Scientist: The target is a bacterial HTH crp-type domain-containing protein: MFNLEYFANDNYKVLKFLYDNQIQVKDEYYIVLSQQEIADMVQFSKLKTNGIMQELREKGFIANYENKRRKYVITDIGYKVIELMSKIR

The starting nanobody is: EVQLVESGGGVVQPGGSLRLSCAASGFTFFYAIMYWYRQAAGIERELIASILFDGRINYVDSVKGRFTISRDNSENTMYLQMNSLRAEDTGLYYCAAKTITAYGSTMYWGQGTLVTVSS

Computed backbone of the complex, before any changes:
Amino acid sequence: MFNLEYFANDNYKVLKFLYDNQIQVKDEYYIVLSQQEIADMVQFSKLKTNGIMQELREKGFIANYENKRRKYVITDIGYKVIELMSKIR
Amino acid sequence: EVQLVESGGGVVQPGGSLRLSCAASGFTFFYAIMYWYRQAAGIERELIASILFDGRINYVDSVKGRFTISRDNSENTMYLQMNSLRAEDTGLYYCAAKTITAYGSTMYWGQGTLVTVSS
């Protein structure tokens, strides 16, 4: 269970950025970016970005792909957030 | 119990068209990444197209411009429109779905529908 209000601001900006920057290799979709690269692209501080990324992982909206630090996948509930937020607009 | 049921396969002449369907149940279709694969005799199964919930699509080069993947999330159904078919397109076509949680991913497979392109 998650609260959409959590995504009414900067947290959604990060999640949407990750979704938009997924790459496909064969049948895998994932993000290959460092947290500094993510911070630069969304125009947040590294500290703020790292905090958002940690919360997204803890809440189950993203996960590390094969336990690697710079590879992330978006989970089904992460996709659900993206879909629900797109309908609000 | 997850089910993916393909249909629409058949025999067509070169240059012809077919529309494949994949009816899905037993999982949350809307958020799954959906795929079409094909397998010709004596060859490993190959990915040919994929589609995300919002319509983001990828194709392998051999089918670009000839095949169109689509999904109807309200009907839990995915489609493959195949135009300008060639003999090399002959094979068994599989629907697949990937679901992803914080704990891992699972790939589900259909049984396949046969497409034969011959004179």

How does it sit on the target?

Colleague: It covers helices, strands and a loop. Numbering each chain sequentially, without an antibody scheme, CDR1 residues Phe30 and Tyr31 lie along the target helix bearing Asp76, Tyr79, Lys80 and Glu83. In CDR2, Leu52, Phe53 and Asp54 gather around target Tyr19, while Ser50 and Asn58 hydrogen-bond to target Gln24 and Tyr29. The binder's Tyr35, Tyr37 and Lys98 hold the target loop at Asp27, and its Ile100 makes backbone hydrogen bonds to target Asp76. These structures and all effects on binding are computed predictions, not measurements.

Scientist: What does Phe53Lys do?

Colleague: The mutant is predicted to bind more weakly, so the starting design stays. Phe53 rests against target Tyr19, Tyr79, Ile82 and Glu83. A charged side chain probably suits that largely nonpolar patch less than a ring does, but the mutant has no reliable pose to check.

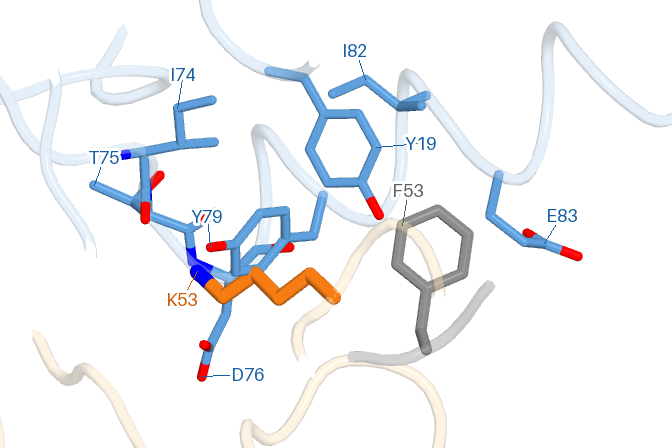
Phe53Lys is laid onto the earlier pose, with the old side chain gray, the new one orange and target residues, including Tyr19, Tyr79 and Ile82, blue. These views use one predicted model apiece and draw its polar contacts as dashes; the text follows the consensus of the predictions, so the two can differ.

Scientist: And Arg56Lys?

Colleague: It is predicted to bind more tightly and becomes the best design so far. Arginine at this CDR2 position only grazes target Tyr19, Asp20 and Gln22, whereas lysine settles against Tyr19. The charge is unchanged, so the gain may come from the slimmer side chain fitting along the ring.

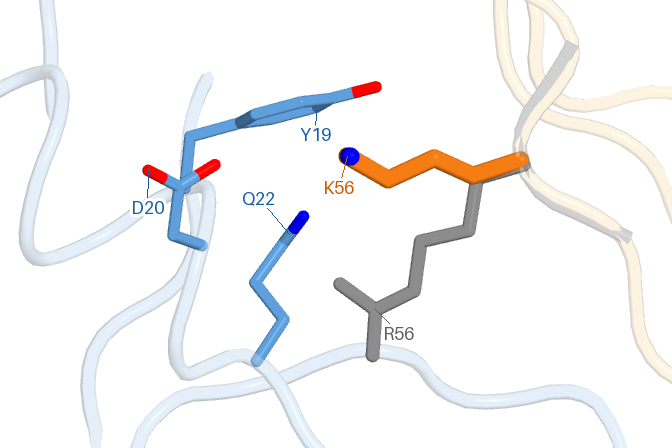
Arg56Lys is shown with target Tyr19, Asp20 and Gln22.

Scientist: What about Tyr31Pro + Phe53Tyr on top of that?

Colleague: The pair is predicted to bind far more tightly, and both are carried forward. Pro31 touches target Asp76, Tyr79 and Lys80 as the tyrosine did, and Tyr53 keeps the contacts with target Tyr19, Tyr79 and Glu83. Binder Phe30 now also reaches target Lys80. Proline may stiffen CDR1 in a helpful shape, and the added hydroxyl may suit the patch's polar edge, but neither mutation can be credited separately.

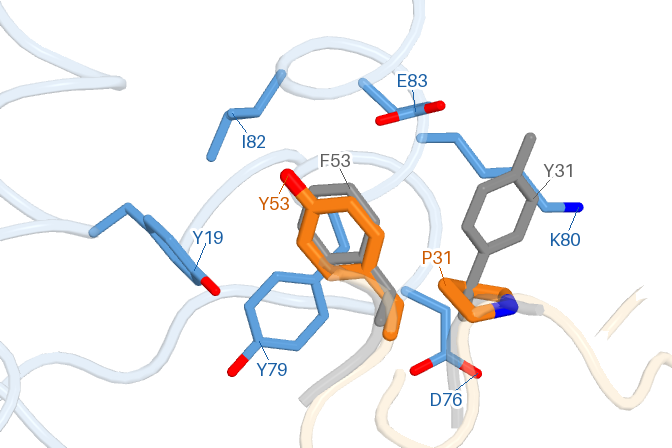
Tyr31Pro + Phe53Tyr is shown with target Tyr19, Asp76, Tyr79, Lys80, Ile82 and Glu83.

Scientist: How does Ile57Ala fare?

Colleague: This mutant is predicted to bind more tightly and is now the best design so far. Neither side chain at this CDR2 position makes lasting contact with the target, and binder Leu47 loses its contact with target Asp27. The contacts don't explain the gain.

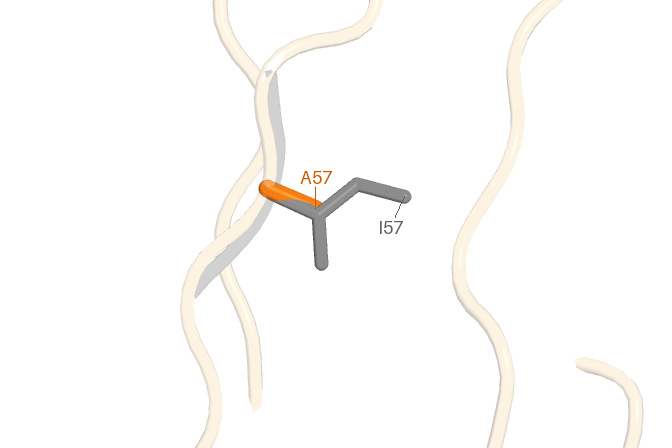
Ile57Ala is shown with no target residue near enough to draw.

Scientist: And Phe30Asp + Thr106Asp?

Colleague: Predicted binding is weaker, so neither is kept. Phe30 lay against target Lys80 and Glu83. Aspartate forms a salt bridge with the first but puts a negative charge beside the second. Binder Pro31 loses target Tyr79 and Lys80, and binder Tyr53 trades target Tyr79 for Ile82. Position 106 in CDR3 has no stable contact either way, which makes position 30 the likelier cause without proving it.

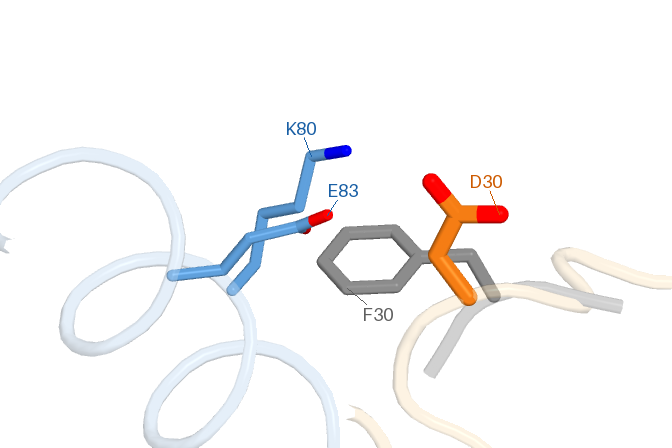
Phe30Asp is shown with target Lys80 and Glu83.

Scientist: What happens with Pro31Gln?

Colleague: It is predicted to bind much more weakly, and proline stays. Pro31 sits against target Asp76, Tyr79 and Lys80, while the mutant cannot be placed with confidence. Losing proline's compact ring and backbone restraint is a plausible cause.

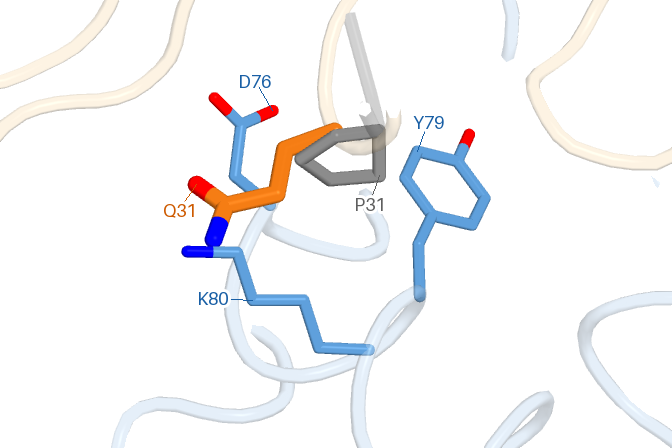
Pro31Gln is laid onto the earlier pose beside target Asp76, Tyr79 and Lys80.

Scientist: And Asp54Thr?

Colleague: That mutant is predicted to bind more weakly and is set aside. Threonine keeps aspartate's hydrogen bond and packing with target Tyr19 and adds target Ile82 and Glu83. CDR1's contacts change, however: binder Phe30 loses target Lys80 and Glu83, and Pro31 loses target Asp76, while binder Phe29 and Ala32 pick up target Ile77 and Asp76. That exchange may cost more than the new contacts return.

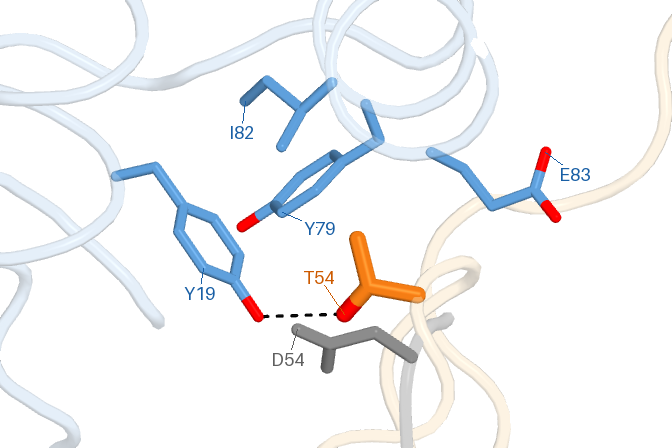
Asp54Thr is shown with target Tyr19, Tyr79, Ile82 and Glu83.

Scientist: What about Tyr53Phe + Lys56Arg?

Colleague: Restoring these starting residues is predicted to weaken binding, so Tyr53 and Lys56 remain. Phenylalanine keeps tyrosine's contacts and adds target Ile82. Arginine still lies on target Tyr19 and gains a salt bridge to target Asp20, but comes close to the positive target Lys16. Repulsion may offset the bridge, consistent with the earlier preference for lysine, though the lost hydroxyl could matter too.

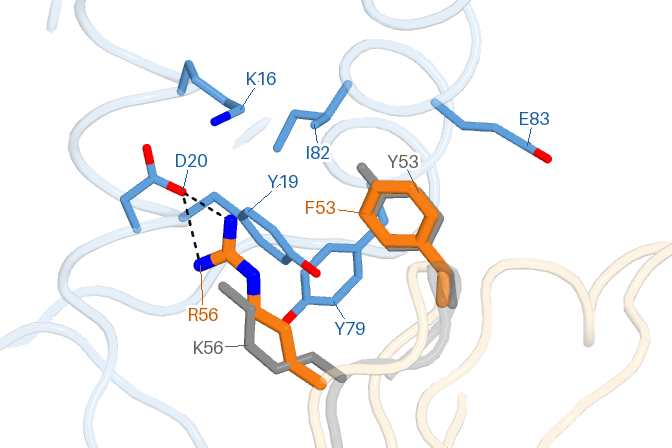
Tyr53Phe + Lys56Arg is shown with target Lys16, Tyr19, Asp20, Tyr79, Ile82 and Glu83.

Scientist: How does Leu52Ile + Thr99Tyr do?

Colleague: It is predicted to bind far more weakly and is dropped. Ile52 touches target Tyr19 and Tyr29 as leucine did. In CDR3, Tyr99 packs and hydrogen-bonds with target Asp76, which threonine only brushed. Despite some other new contacts, binder Pro31, Ile33 and Tyr53 lose target Lys80, Tyr79 and Tyr19, respectively. Either isoleucine's branching near the backbone or tyrosine's bulk could be unsettling that packing.

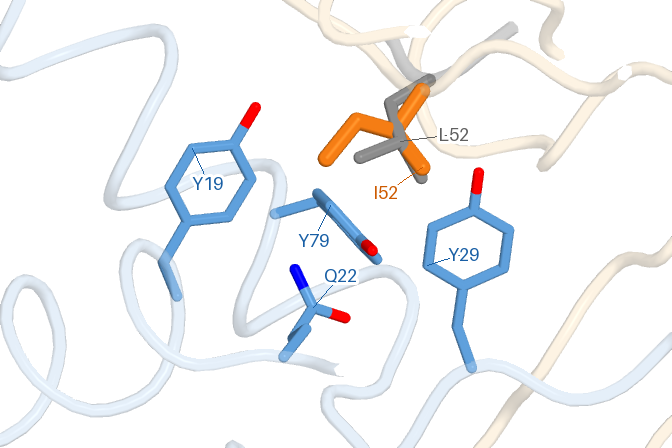
Leu52Ile is shown with target Tyr19, Gln22, Tyr29 and Tyr79.

Scientist: And Ile33Phe + Asp54Leu?

Colleague: Predicted binding is much weaker, so both are left out. Ile33 in CDR1 spans target Tyr29 and Tyr79, whereas phenylalanine meets only Tyr29. Leu54 touches target Tyr19 and Glu83 but cannot make aspartate's hydrogen bond to Tyr19. The binder shifts, with its Phe30 leaving target Lys80 and Glu83 and its Pro31 leaving target Asp76. The larger ring, the lost bond or both may be responsible.

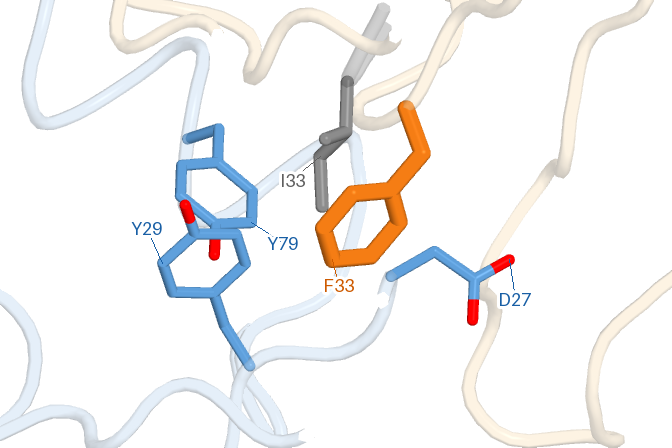
Ile33Phe is shown with target Asp27, Tyr29 and Tyr79.

Scientist: What does Ala102Lys do?

Colleague: The mutant is predicted to bind more weakly, and alanine stays. This CDR3 alanine skims target Ala63 and Thr75. Lysine reaches target Gly60 without forming a salt bridge, and binder Pro31 loses target Tyr79. Accommodating the long side chain may disturb CDR1's seating.

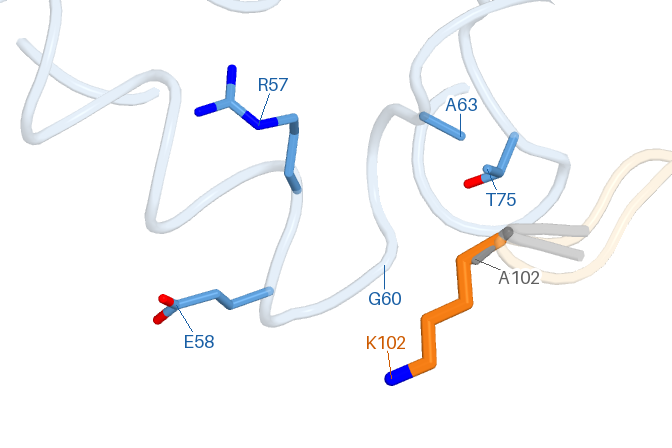
Ala102Lys is shown with target Arg57, Glu58, Gly60, Ala63 and Thr75.

Scientist: And Thr101Arg?

Colleague: It is predicted to bind far more weakly and is not kept. Both side chains at this CDR3 position hardly reach target Thr75, so local contacts explain little. Binder Pro31 does lose target Tyr79 and Lys80, suggesting an indirect effect.

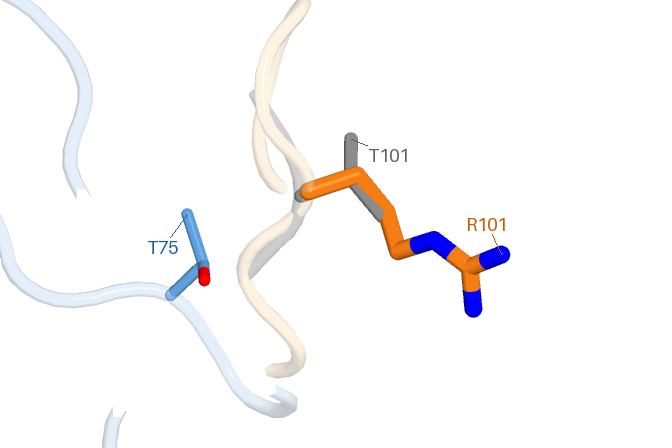
Thr101Arg is shown with target Thr75.

Scientist: What about Asp54Thr + Lys98Arg?

Colleague: The pair is predicted to bind more weakly than the best design so far, which stands. Lys98 in CDR3 forms salt bridges with target Asp27 and Glu28 and hydrogen-bonds to the Asp27 backbone. Arginine retains only the Asp27 bridge. Thr54 still holds target Tyr19, and CDR1's contacts change much as with Asp54Thr alone. Since that mutation is already unfavorable, arginine's share is uncertain.

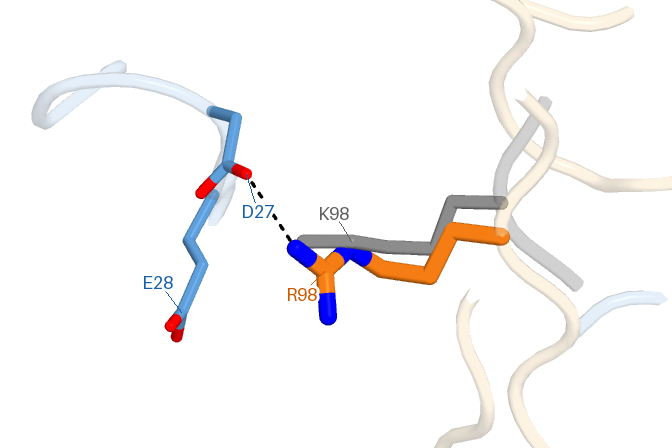
Lys98Arg is shown with target Asp27 and Glu28.

Scientist: And Ser50Ile + Lys98His?

Colleague: This mutant is predicted to bind much more weakly and is discarded. No dependable pose emerges. Isoleucine cannot make serine's hydrogen bonds to target Gln24 and Tyr29, and the shorter, mostly neutral histidine is probably a poor partner for target Asp27 and Glu28. This result cannot separate the two.

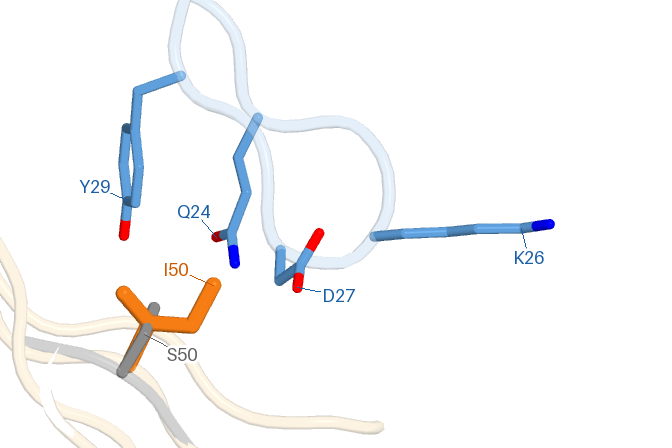
Ser50Ile from the double mutant is laid onto the earlier pose beside target Gln24, Lys26, Asp27 and Tyr29.

Scientist: What does Ser50Ile do alone?

Colleague: It too is predicted to bind far more weakly, so serine stays. Isoleucine touches target Gln24 and Tyr29 but forfeits both hydrogen bonds, while binder Ile33 loses target Tyr29 and binder Leu47 loses target Lys26. This mutation suffices for a large loss, probably because the site needs a small polar group. It doesn't show that Lys98His is harmless.

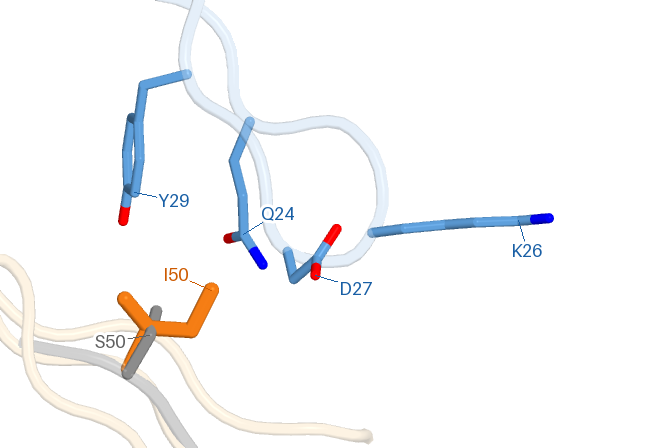
Ser50Ile is shown with target Gln24, Lys26, Asp27 and Tyr29.

Scientist: And Pro31Lys?

Colleague: Predicted binding is far weaker, and proline is retained. The mutant's pose is too uncertain to say what replaces the contacts with target Asp76, Tyr79 and Lys80. Repulsion from Lys80 is possible, but neutral glutamine also fares badly, so swapping a ring for a flexible polar chain is the better shared explanation.

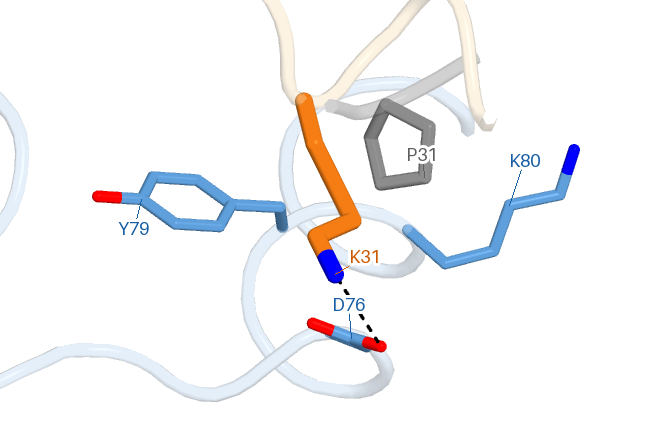
Pro31Lys is shown with target Asp76, Tyr79 and Lys80.

Scientist: Which design ranks highest overall?

Colleague: The one carrying Tyr31Pro + Phe53Tyr + Arg56Lys + Ile57Ala. It is predicted to bind far more tightly than the start, with a confidently modelled interface. Its sequence is: EVQLVESGGGVVQPGGSLRLSCAASGFTFFPAIMYWYRQAAGIERELIASILYDGKANYVDSVKGRFTISRDNSENTMYLQMNSLRAEDTGLYYCAAKTITAYGSTMYWGQGTLVTVSS

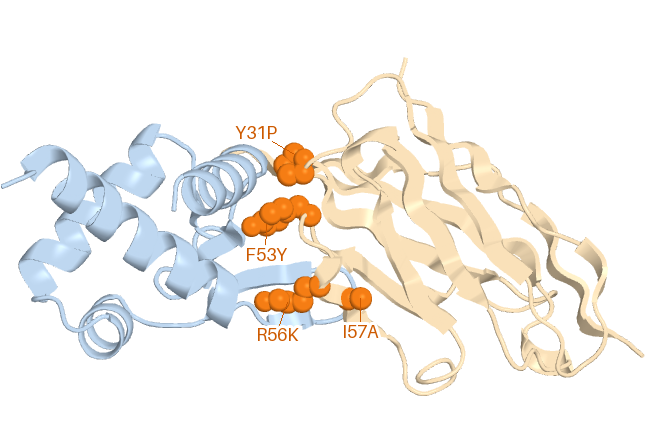
The whole complex shows the target in pale blue and the binder in pale orange, with side chains that differ from the start as orange spheres.

Scientist: So what does this target want from a binder?

Colleague: The predictions favor Phe30 and a compact, rigid Pro31 against the target helix from Asp76 to Glu83, with aliphatic Ile33 spanning target Tyr29 and Tyr79. Around target Tyr19, they favor the binder's Leu52, an aromatic residue at 53, hydrogen-bonding Asp54 and lysine over arginine at 56. Small, polar Ser50 works with Asn58 against target Gln24 and Tyr29, and positive Lys98 meets the target's acidic Asp27 and Glu28. Away from the target, alanine beats isoleucine at binder position 57. The preferences at 30, 33, 52 and 98 rest only on paired mutations and are less certain.

The predictions disfavor flexible polar side chains at binder position 31, lysine at 53, nonpolar bulk at 50 and long positive side chains at 101 and 102. They also argue against adding a contact at the expense of CDR1's packing on the helix.